Side-chain replacements in a minibinder against a TfoX C-terminal domain

A tryptophan, flanked by a histidine and a leucine, is the landmark of the site considered here on the TfoX C-terminal domain-containing protein from Microvirga.

Target sequence: MSDAPVETLPGIGPVTQGWLKEAGIRTEGELRTIGGVEAYRRLKFMVPRQVNLNALYALEAALRGCHWLDLPQDVKAALQQQAKTIDEALRRGTAARCAIP

Starting binder, 65 residues: SPIAKALEALYESNPGTDPATFNEVSKDVVEYFKKKGASKKELKKLKKALKIMEKFIKKQWKLQN

Predicted starting complex, target first:
């Protein structure tokens, strides 16, 4: 398990590094423990206007040691579906609160 | 082509994102193709397409704010 700071991960740029640190995900080991999808969910909750599907691709690719453009198409499709489910759940939570006067 | 597929992936994964985040991803894509040995002509076409997308992103971002 790596204690390496998240800023050393390939494909994780300065913006995503900042989001991860703000969310308390400081090391590769911590990111690997929760996984890319759960990290995406936390980031999307925290910064919903900036965190998008590409962030999820980048997180998963970093854990795989590759560039997000090199993710297999079936992996991208699965990640896209997971992001859609998360995004919808977060919107439903917000909309449900606003829709009940 | 690989560049066309990358542009499609960017379009699909980044609608409505902020300009700074998009700019970071754009630079990442350019560096990816540089490492893959893309020609100067291919990189010029890529950078031109990315600039058009960035202008669209900036316009949509202003409309939301």
């Amino acid at each position: 398990m790596s204690d390496a700071p998240v800023e050393t991960l390939p494909g994780i740029g300065p913006v995503t590094q900042g989001w991860l640190k703000e969310a308390g995900i400081r090391t590769e080991g911590e990111l690997r423990t929760i996984g890319g999808v759960e990290a995406y969910r936390r980031l999307k909750f925290m910064v919903p206007r900036q965190v998008n599907l590409n962030a999820l691709y980048a997180l998963e690719a970093a854990l795989r040691g590759c560039h997000w453009l090199d993710l297999p198409q079936d992996v991208k499709a699965a990640l896209q579906q997971q992001a859609k489910t998360i995004d919808e759940a977060l919107r439903r939570g917000t909309a449900a609160r606003c829709a009940i006067p | 082509s690989p560049i066309a597929k990358a542009l499609e992936a960017l379009y699909e994964s980044n609608p409505g994102t902020d300009p700074a985040t998009f700019n970071e991803v754009s630079k990442d894509v350019v560096e990816y193709f540089k490492k893959k040995g893309a020609s100067k002509k291919e990189l010029k076409k890529l950078k031109k397409a990315l600039k058009i997308m960035e202008k669209f992103i900036k316009k949509q971002w202003k409309l939301q704010n």

All structures here are models, and every effect on binding is a computed estimate that no experiment has tested.

At the start, binder helix 1 lies against target W68 and L69 and reaches L53, N54 and Y57. The following loop meets target Q50 and N52, helix 2 runs from target G13 and V15 across to H67 and D70, and the end of the chain touches target R49. Each step makes one or more replacements in the incumbent, the best binder so far, and is judged against it.

Step 1. The predicted outcome of A6->E, E24->K and F33->H for engagement of the target is a loss. In helix 1, E6 still rests on target L69 and adds a salt bridge to K76. In helix 2, K24 gives up the glutamate's packing on target G13 and V15 and its hydrogen bond to the V15 backbone, while position 33 only grazes L69 either way. The new salt bridge apparently cannot offset the other changes, though no single replacement can be blamed.

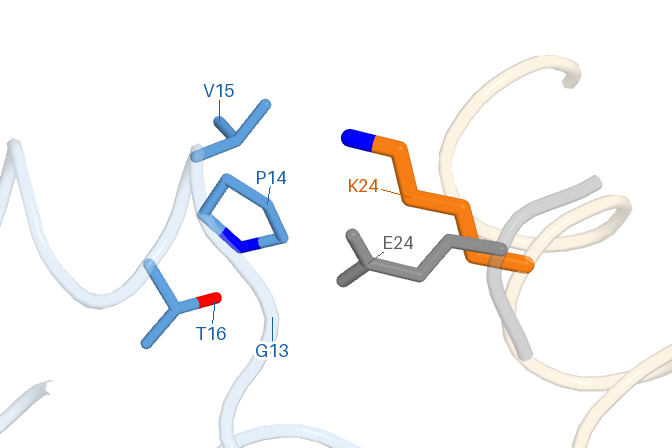
E24->K beside target G13, P14, V15 and T16, with the old side chain in gray, the new one in orange and target residues in blue. Here and below, any dashes link polar atoms that lie close in one sampled model; the text goes by what most predictions agree on, which may be fewer bonds.

Step 2. Computed for E24->Y: essentially unaltered binding to the target. The tyrosine lies on target G13 and P14, replacing the contacts with V15, and binder D18 stops packing against target Q50. A ring resting on glycine and proline may make up for the lost hydrogen bond. The starting design remains the incumbent.

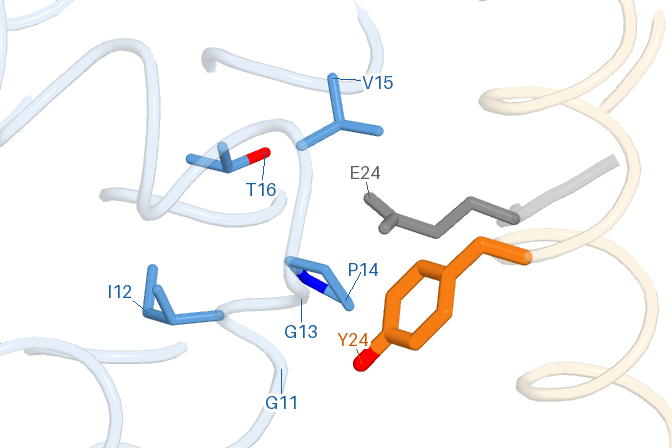
E24->Y with the target stretch from G11 to T16.

Step 3. V25->N is predicted to be neutral for binding. The valine in helix 2 sits against target N54, whereas the asparagine only brushes N52 and N54. The position seems to tolerate a small, uncharged polar group, but with nothing gained, V25 stays.

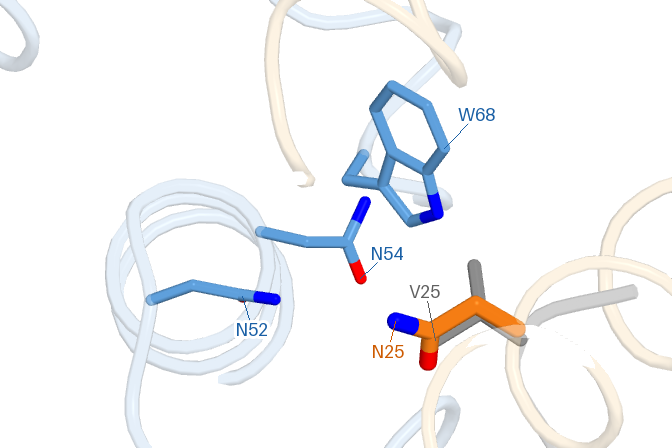
V25->N near target N52, N54 and W68.

Step 4. Predicted affinity class for E24->I: unaltered. Isoleucine cannot hydrogen bond through its side chain and scarcely reaches target V15, and binder D18 again loses its packing on target Q50. In this design the glutamate's contacts appear to bring little net benefit. The replacement is not adopted.

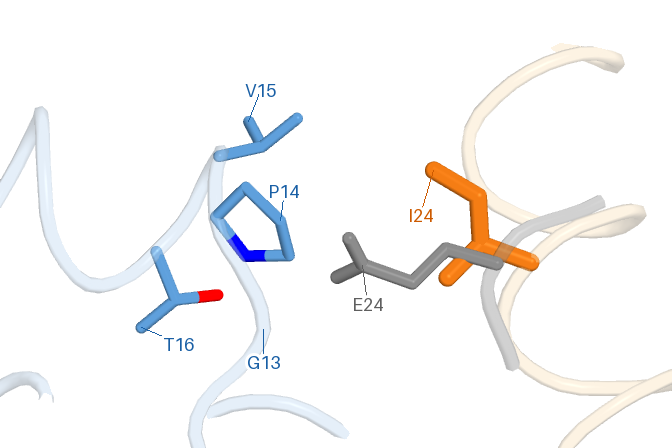
E24->I beside target G13, P14, V15 and T16.

Step 5. Given V25->L, D28->Y and Y32->K, modeled binding drops sharply. In the incumbent these helix 2 positions respectively touch target N54, hydrogen bond to H67 and W68, and cover H67, L69 and D70. The variant cannot be placed reliably on the target, so its contacts are unknown and the loss cannot be divided among the replacements.

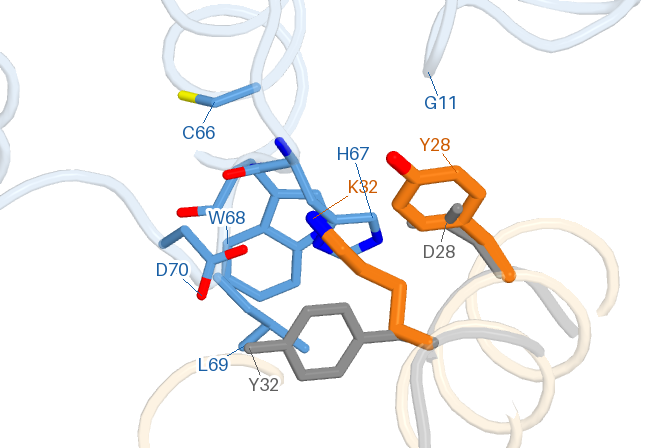
D28->Y and Y32->K, with the variant laid onto the earlier design's pose, near target H67, W68, L69 and D70.

Step 6. The V29->R variant shows far poorer predicted binding. V29, in helix 2, makes a nonpolar contact with target L69, and with arginine no dependable bound arrangement emerges. A long, charged side chain probably fits badly where a compact one meets the leucine.

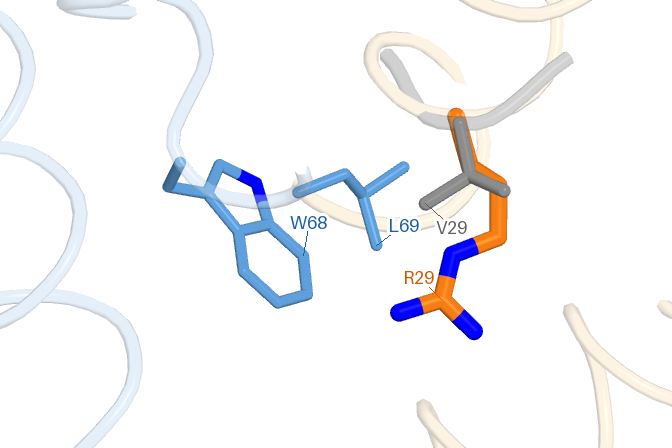
V29->R next to target W68 and L69.

Step 7. The modeled outcome of T17->A is an improvement in binding. The threonine, in the loop after helix 1, hydrogen bonds to target N52, which the alanine hardly contacts. The contacts do not explain the gain, although in general a hydrogen bond need not repay the cost of taking its partners out of water. A17 is carried forward.

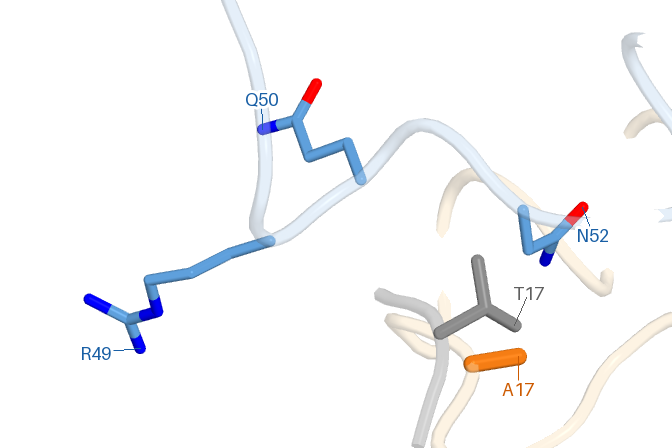
T17->A with target R49, Q50 and N52.

Step 8. Computed for T21->V, E31->K and Y32->R, all in helix 2: much tighter binding. V21 settles against target W19 and Q50, which the threonine only skims, plausibly because a methyl suits the tryptophan ring better than a hydroxyl does. R32 keeps the packing on target H67 and L69 and meets D70 with a salt bridge in place of a hydrogen bond. Position 31 has no lasting target contact in either form. Elsewhere, binder D18 gains a hydrogen bond to target Q50, while binder D28 loses its packing on H67 and its bond to W68. This step cannot apportion the credit, and all three replacements enter the incumbent.

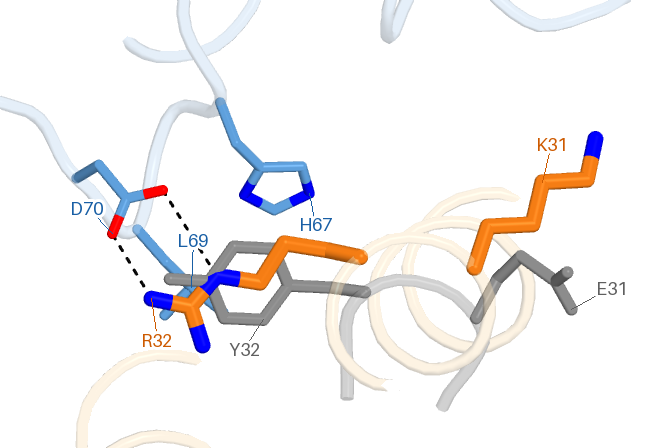
Y32->R and E31->K, shown with target H67, L69 and D70.

Step 9. S13->A is predicted to be favorable for binding. At the end of helix 1, alanine keeps the backbone-to-backbone hydrogen bond with target N54 and the packing on N54 and Y57. The serine's side-chain bond to N54 disappears, and binder N14 forms one instead. Removing the hydroxyl may free N54 for a better partner. A13 joins the incumbent.

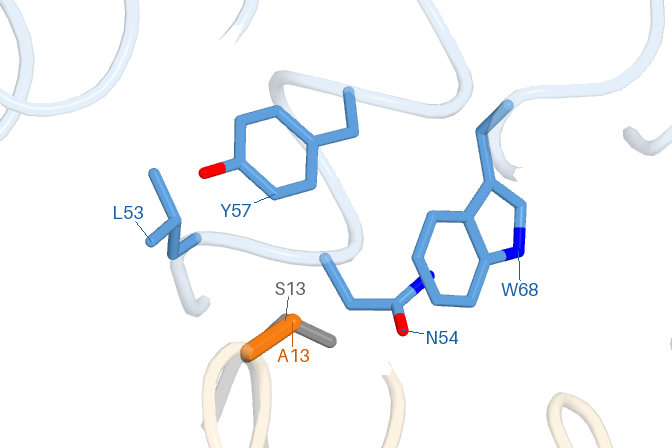
S13->A among target L53, N54, Y57 and W68.

Step 10. Expected affinity class for N65->Q: unaltered. The binder's last residue hydrogen bonds to target R49 as asparagine but makes only glancing contact as the longer glutamine. A bond at a presumably mobile chain end seems to be worth little. N65 is retained.

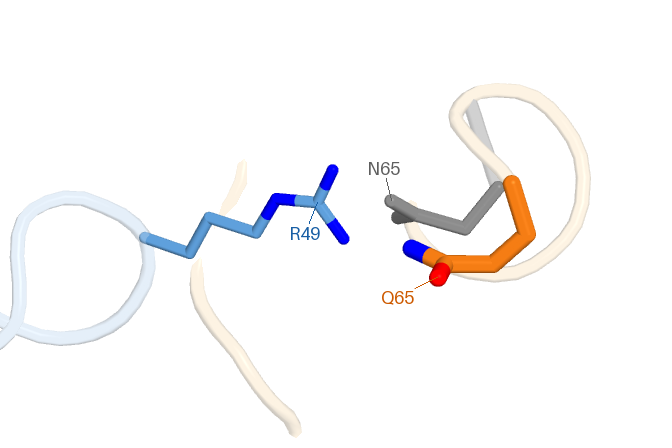
N65->Q beside target R49.

Step 11. Given E24->Y in the present incumbent, predicted binding drops steeply. E24 by now hydrogen bonds to the backbone of target V15 and T16 and to the T16 side chain, besides packing on G13 and V15. The tyrosine variant has no trustworthy placement. The same replacement is neutral in step 2, so the glutamate has probably become more valuable as its network has grown. A tolerance found in one design needs rechecking in the next.

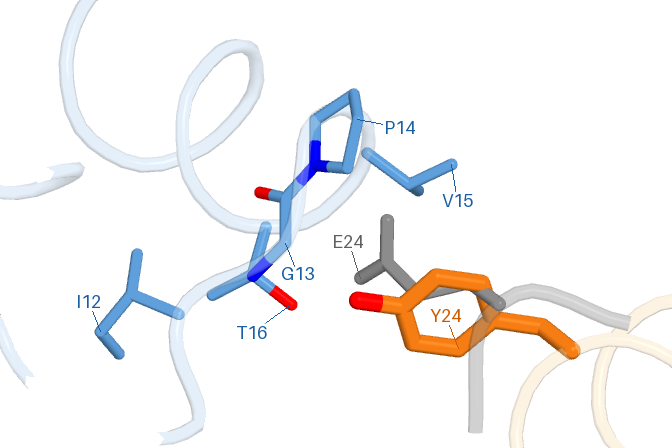
E24->Y with the target stretch from I12 to T16.

Step 12. The R32->Y variant shows about the same modeled binding. The restored tyrosine covers target H67, L69 and D70 and hydrogen bonds to D70, while binder L10 loses its packing on target W68. The salt bridge thus seems dispensable, and is unlikely to account for the large gain in step 8. R32 stays.

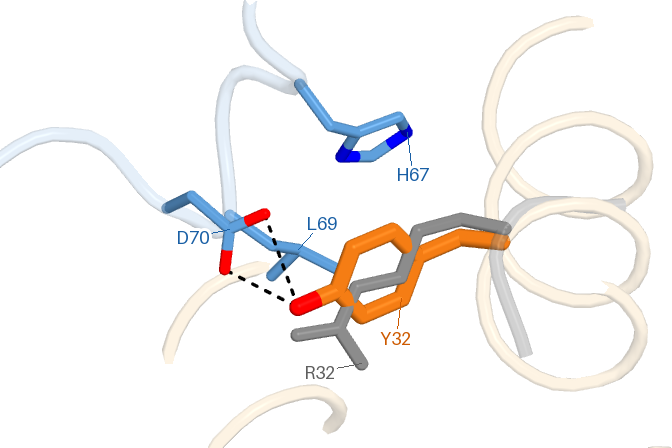
R32->Y against target H67, L69 and D70.

Step 13. The computed outcome of E12->K, K31->E and R32->Y is no appreciable change in binding. Position 12 in helix 1 loses a faint contact with target L53, and position 31 still has no steady partner. Y32 again hydrogen bonds to target D70, and binder D28 recovers its packing on H67 and its bond to W68. Undoing two replacements from step 8 at no evident cost points to V21 as the source of that gain, although K12 clouds the comparison. The incumbent stands.

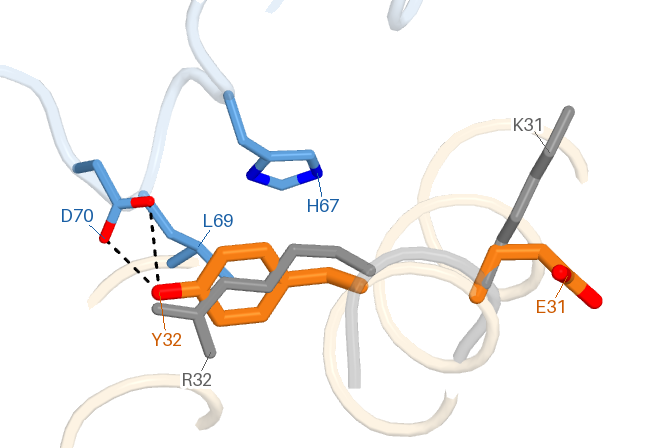
R32->Y and K31->E, shown with target H67, L69 and D70.

Step 14. Computed for W61->D: much weaker binding. In the incumbent this helix 3 tryptophan only grazes target R49. The aspartate makes no lasting contact, and binder N65 loses its hydrogen bond to R49. Since that bond is expendable in step 10, the contacts do not explain so large a loss. The tryptophan may instead support the binder's own fold.

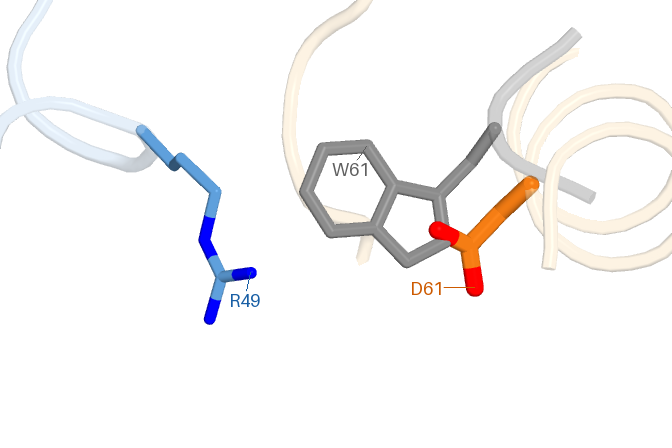
W61->D near target R49.

Step 15. R32->S is predicted to be strongly unfavorable for binding. Serine still touches target H67 but loses L69 and the salt bridge to D70, and renewed packing of binder D28 on H67 does not rescue it. As arginine and tyrosine both serve here, the position appears to need enough length to span this patch and offer D70 a polar partner.

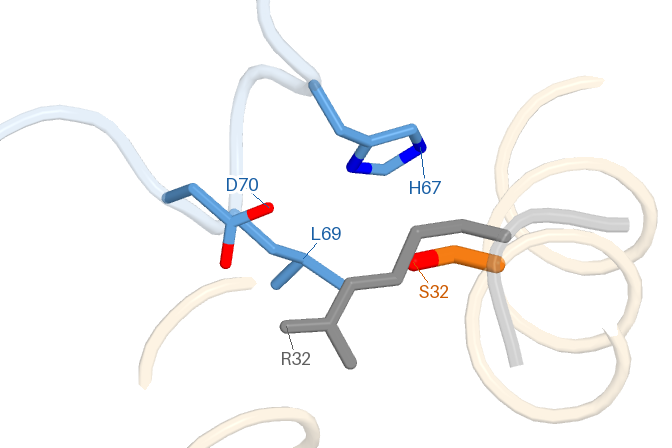
R32->S with target H67, L69 and D70.

Step 16. Predicted affinity class for D18->P, K31->N and Q60->D: severely compromised. Proline in the loop keeps the packing on target Q50 but loses the hydrogen bond. Positions 31 and 60, in helices 2 and 3, have no steady target contact before or after. Binder N14 loses its bond to target N54 and binder V21 its packing on Q50, although V25 and D28 gain packing on target W68 and H67, respectively. Proline may reshape the loop, but its effect is not isolated.

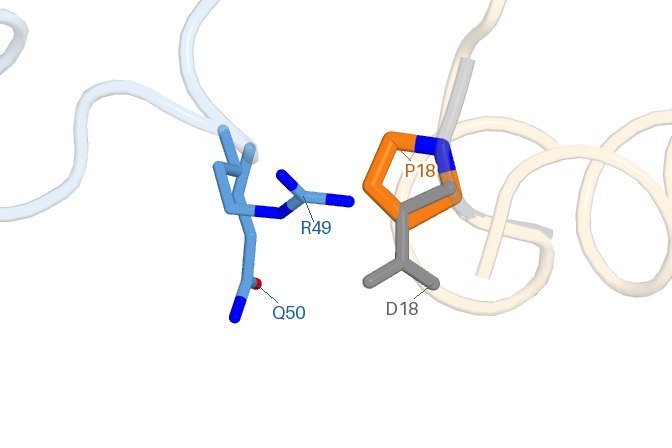
D18->P beside target R49 and Q50.

Step 17. Given A9->E, A13->S and W61->F, modeled binding falls a long way. In helix 1, E9 stays on target W68 and adds contact with L69 and a salt bridge to K76. With serine back at 13, now also touching target L53, binder N14 loses its bond to N54. F61 lacks even the tryptophan's light contact with target R49. Reversing step 9 probably contributes, but each replacement's share is unknown. As in step 1, a new bridge to K76 does not ensure a gain.

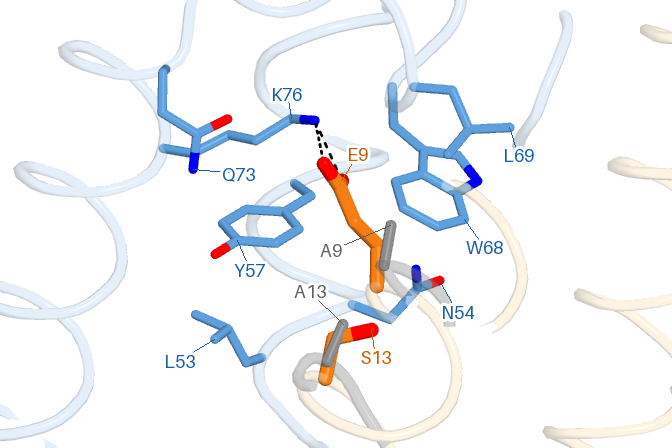
A13->S and A9->E among target L53, N54, Y57, W68, L69 and K76.

Step 18. The K36->Q variant shows poorer predicted binding. K36 in helix 2 forms a salt bridge with target D70, which the uncharged glutamine scarcely touches. Positive charge here appears useful even with binder R32 already engaging the same aspartate, and K36 is kept.

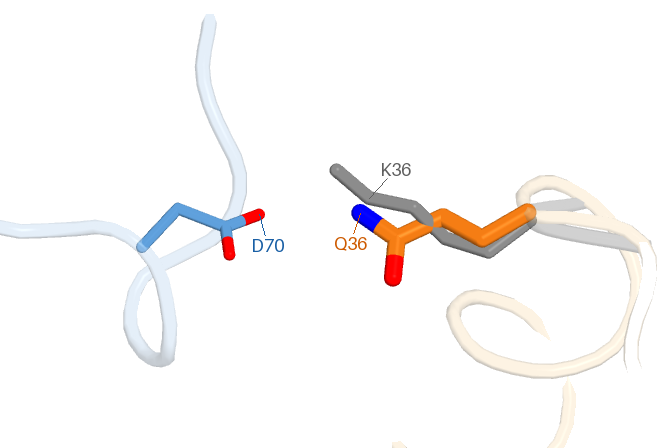
K36->Q next to target D70.

Step 19. The predicted outcome of V25->D for engagement of the target is a large loss. Valine rests on target N54, and the aspartate variant yields no reliable complex. Asparagine, of similar size, is tolerated in step 3, which suggests that the cost lies in burying a charge, although that comparison comes from an earlier incumbent.

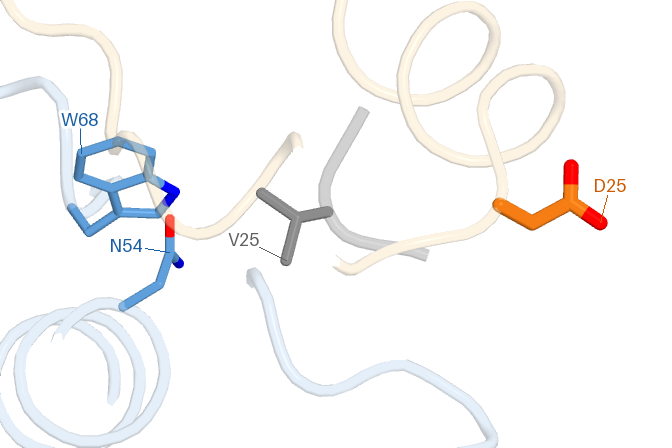
V25->D, with the variant laid onto the earlier design's pose, near target N54 and W68.

The best design is the incumbent from step 9, carrying T17->A, T21->V, E31->K, Y32->R and S13->A. Its interface is modeled with confidence, and it is predicted to bind far better than the starting design.

Final binder: SPIAKALEALYEANPGADPAVFNEVSKDVVKRFKKKGASKKELKKLKKALKIMEKFIKKQWKLQN

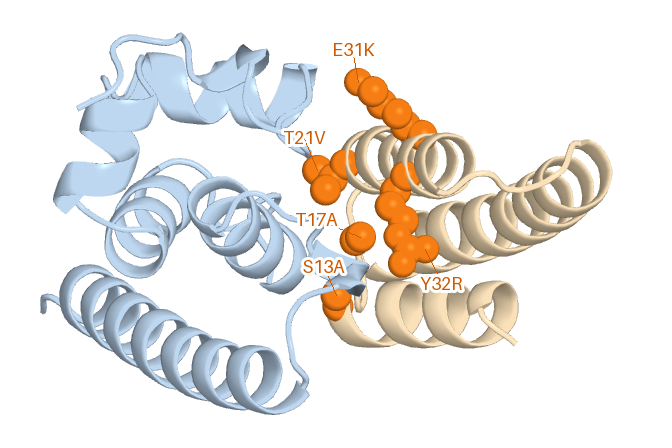
The whole final complex, with the target in pale blue, the binder in pale orange and the side chains that differ from the start as orange spheres.

For this target, the predictions favor an interface centered on small and medium nonpolar side chains. Binder A9 and L10 meet target W68, A6 and V29 meet target L69, A13 and V25 meet target N54, and V21 meets target W19 and Q50. Alanine does better than serine at 13 and threonine at 17, while the evidence for valine at 21 is indirect.

Around this center, the models favor well-placed polar groups: binder E24 at target V15 and T16, and a lysine at 36 with an arginine or tyrosine at 32 facing target D70. Binder N14, D18 and D28 add hydrogen bonds to target N52 and N54, to Q50 and to H67, respectively, though none is tested alone. W61 is worth keeping despite its slight contact, whereas position 65 accepts glutamine.

The predictions argue against aspartate at 25 or 61, arginine at 29, a short side chain such as serine at 32, removing the charge at 36, and tyrosine at 24 once the glutamate's fuller hydrogen-bond network has formed.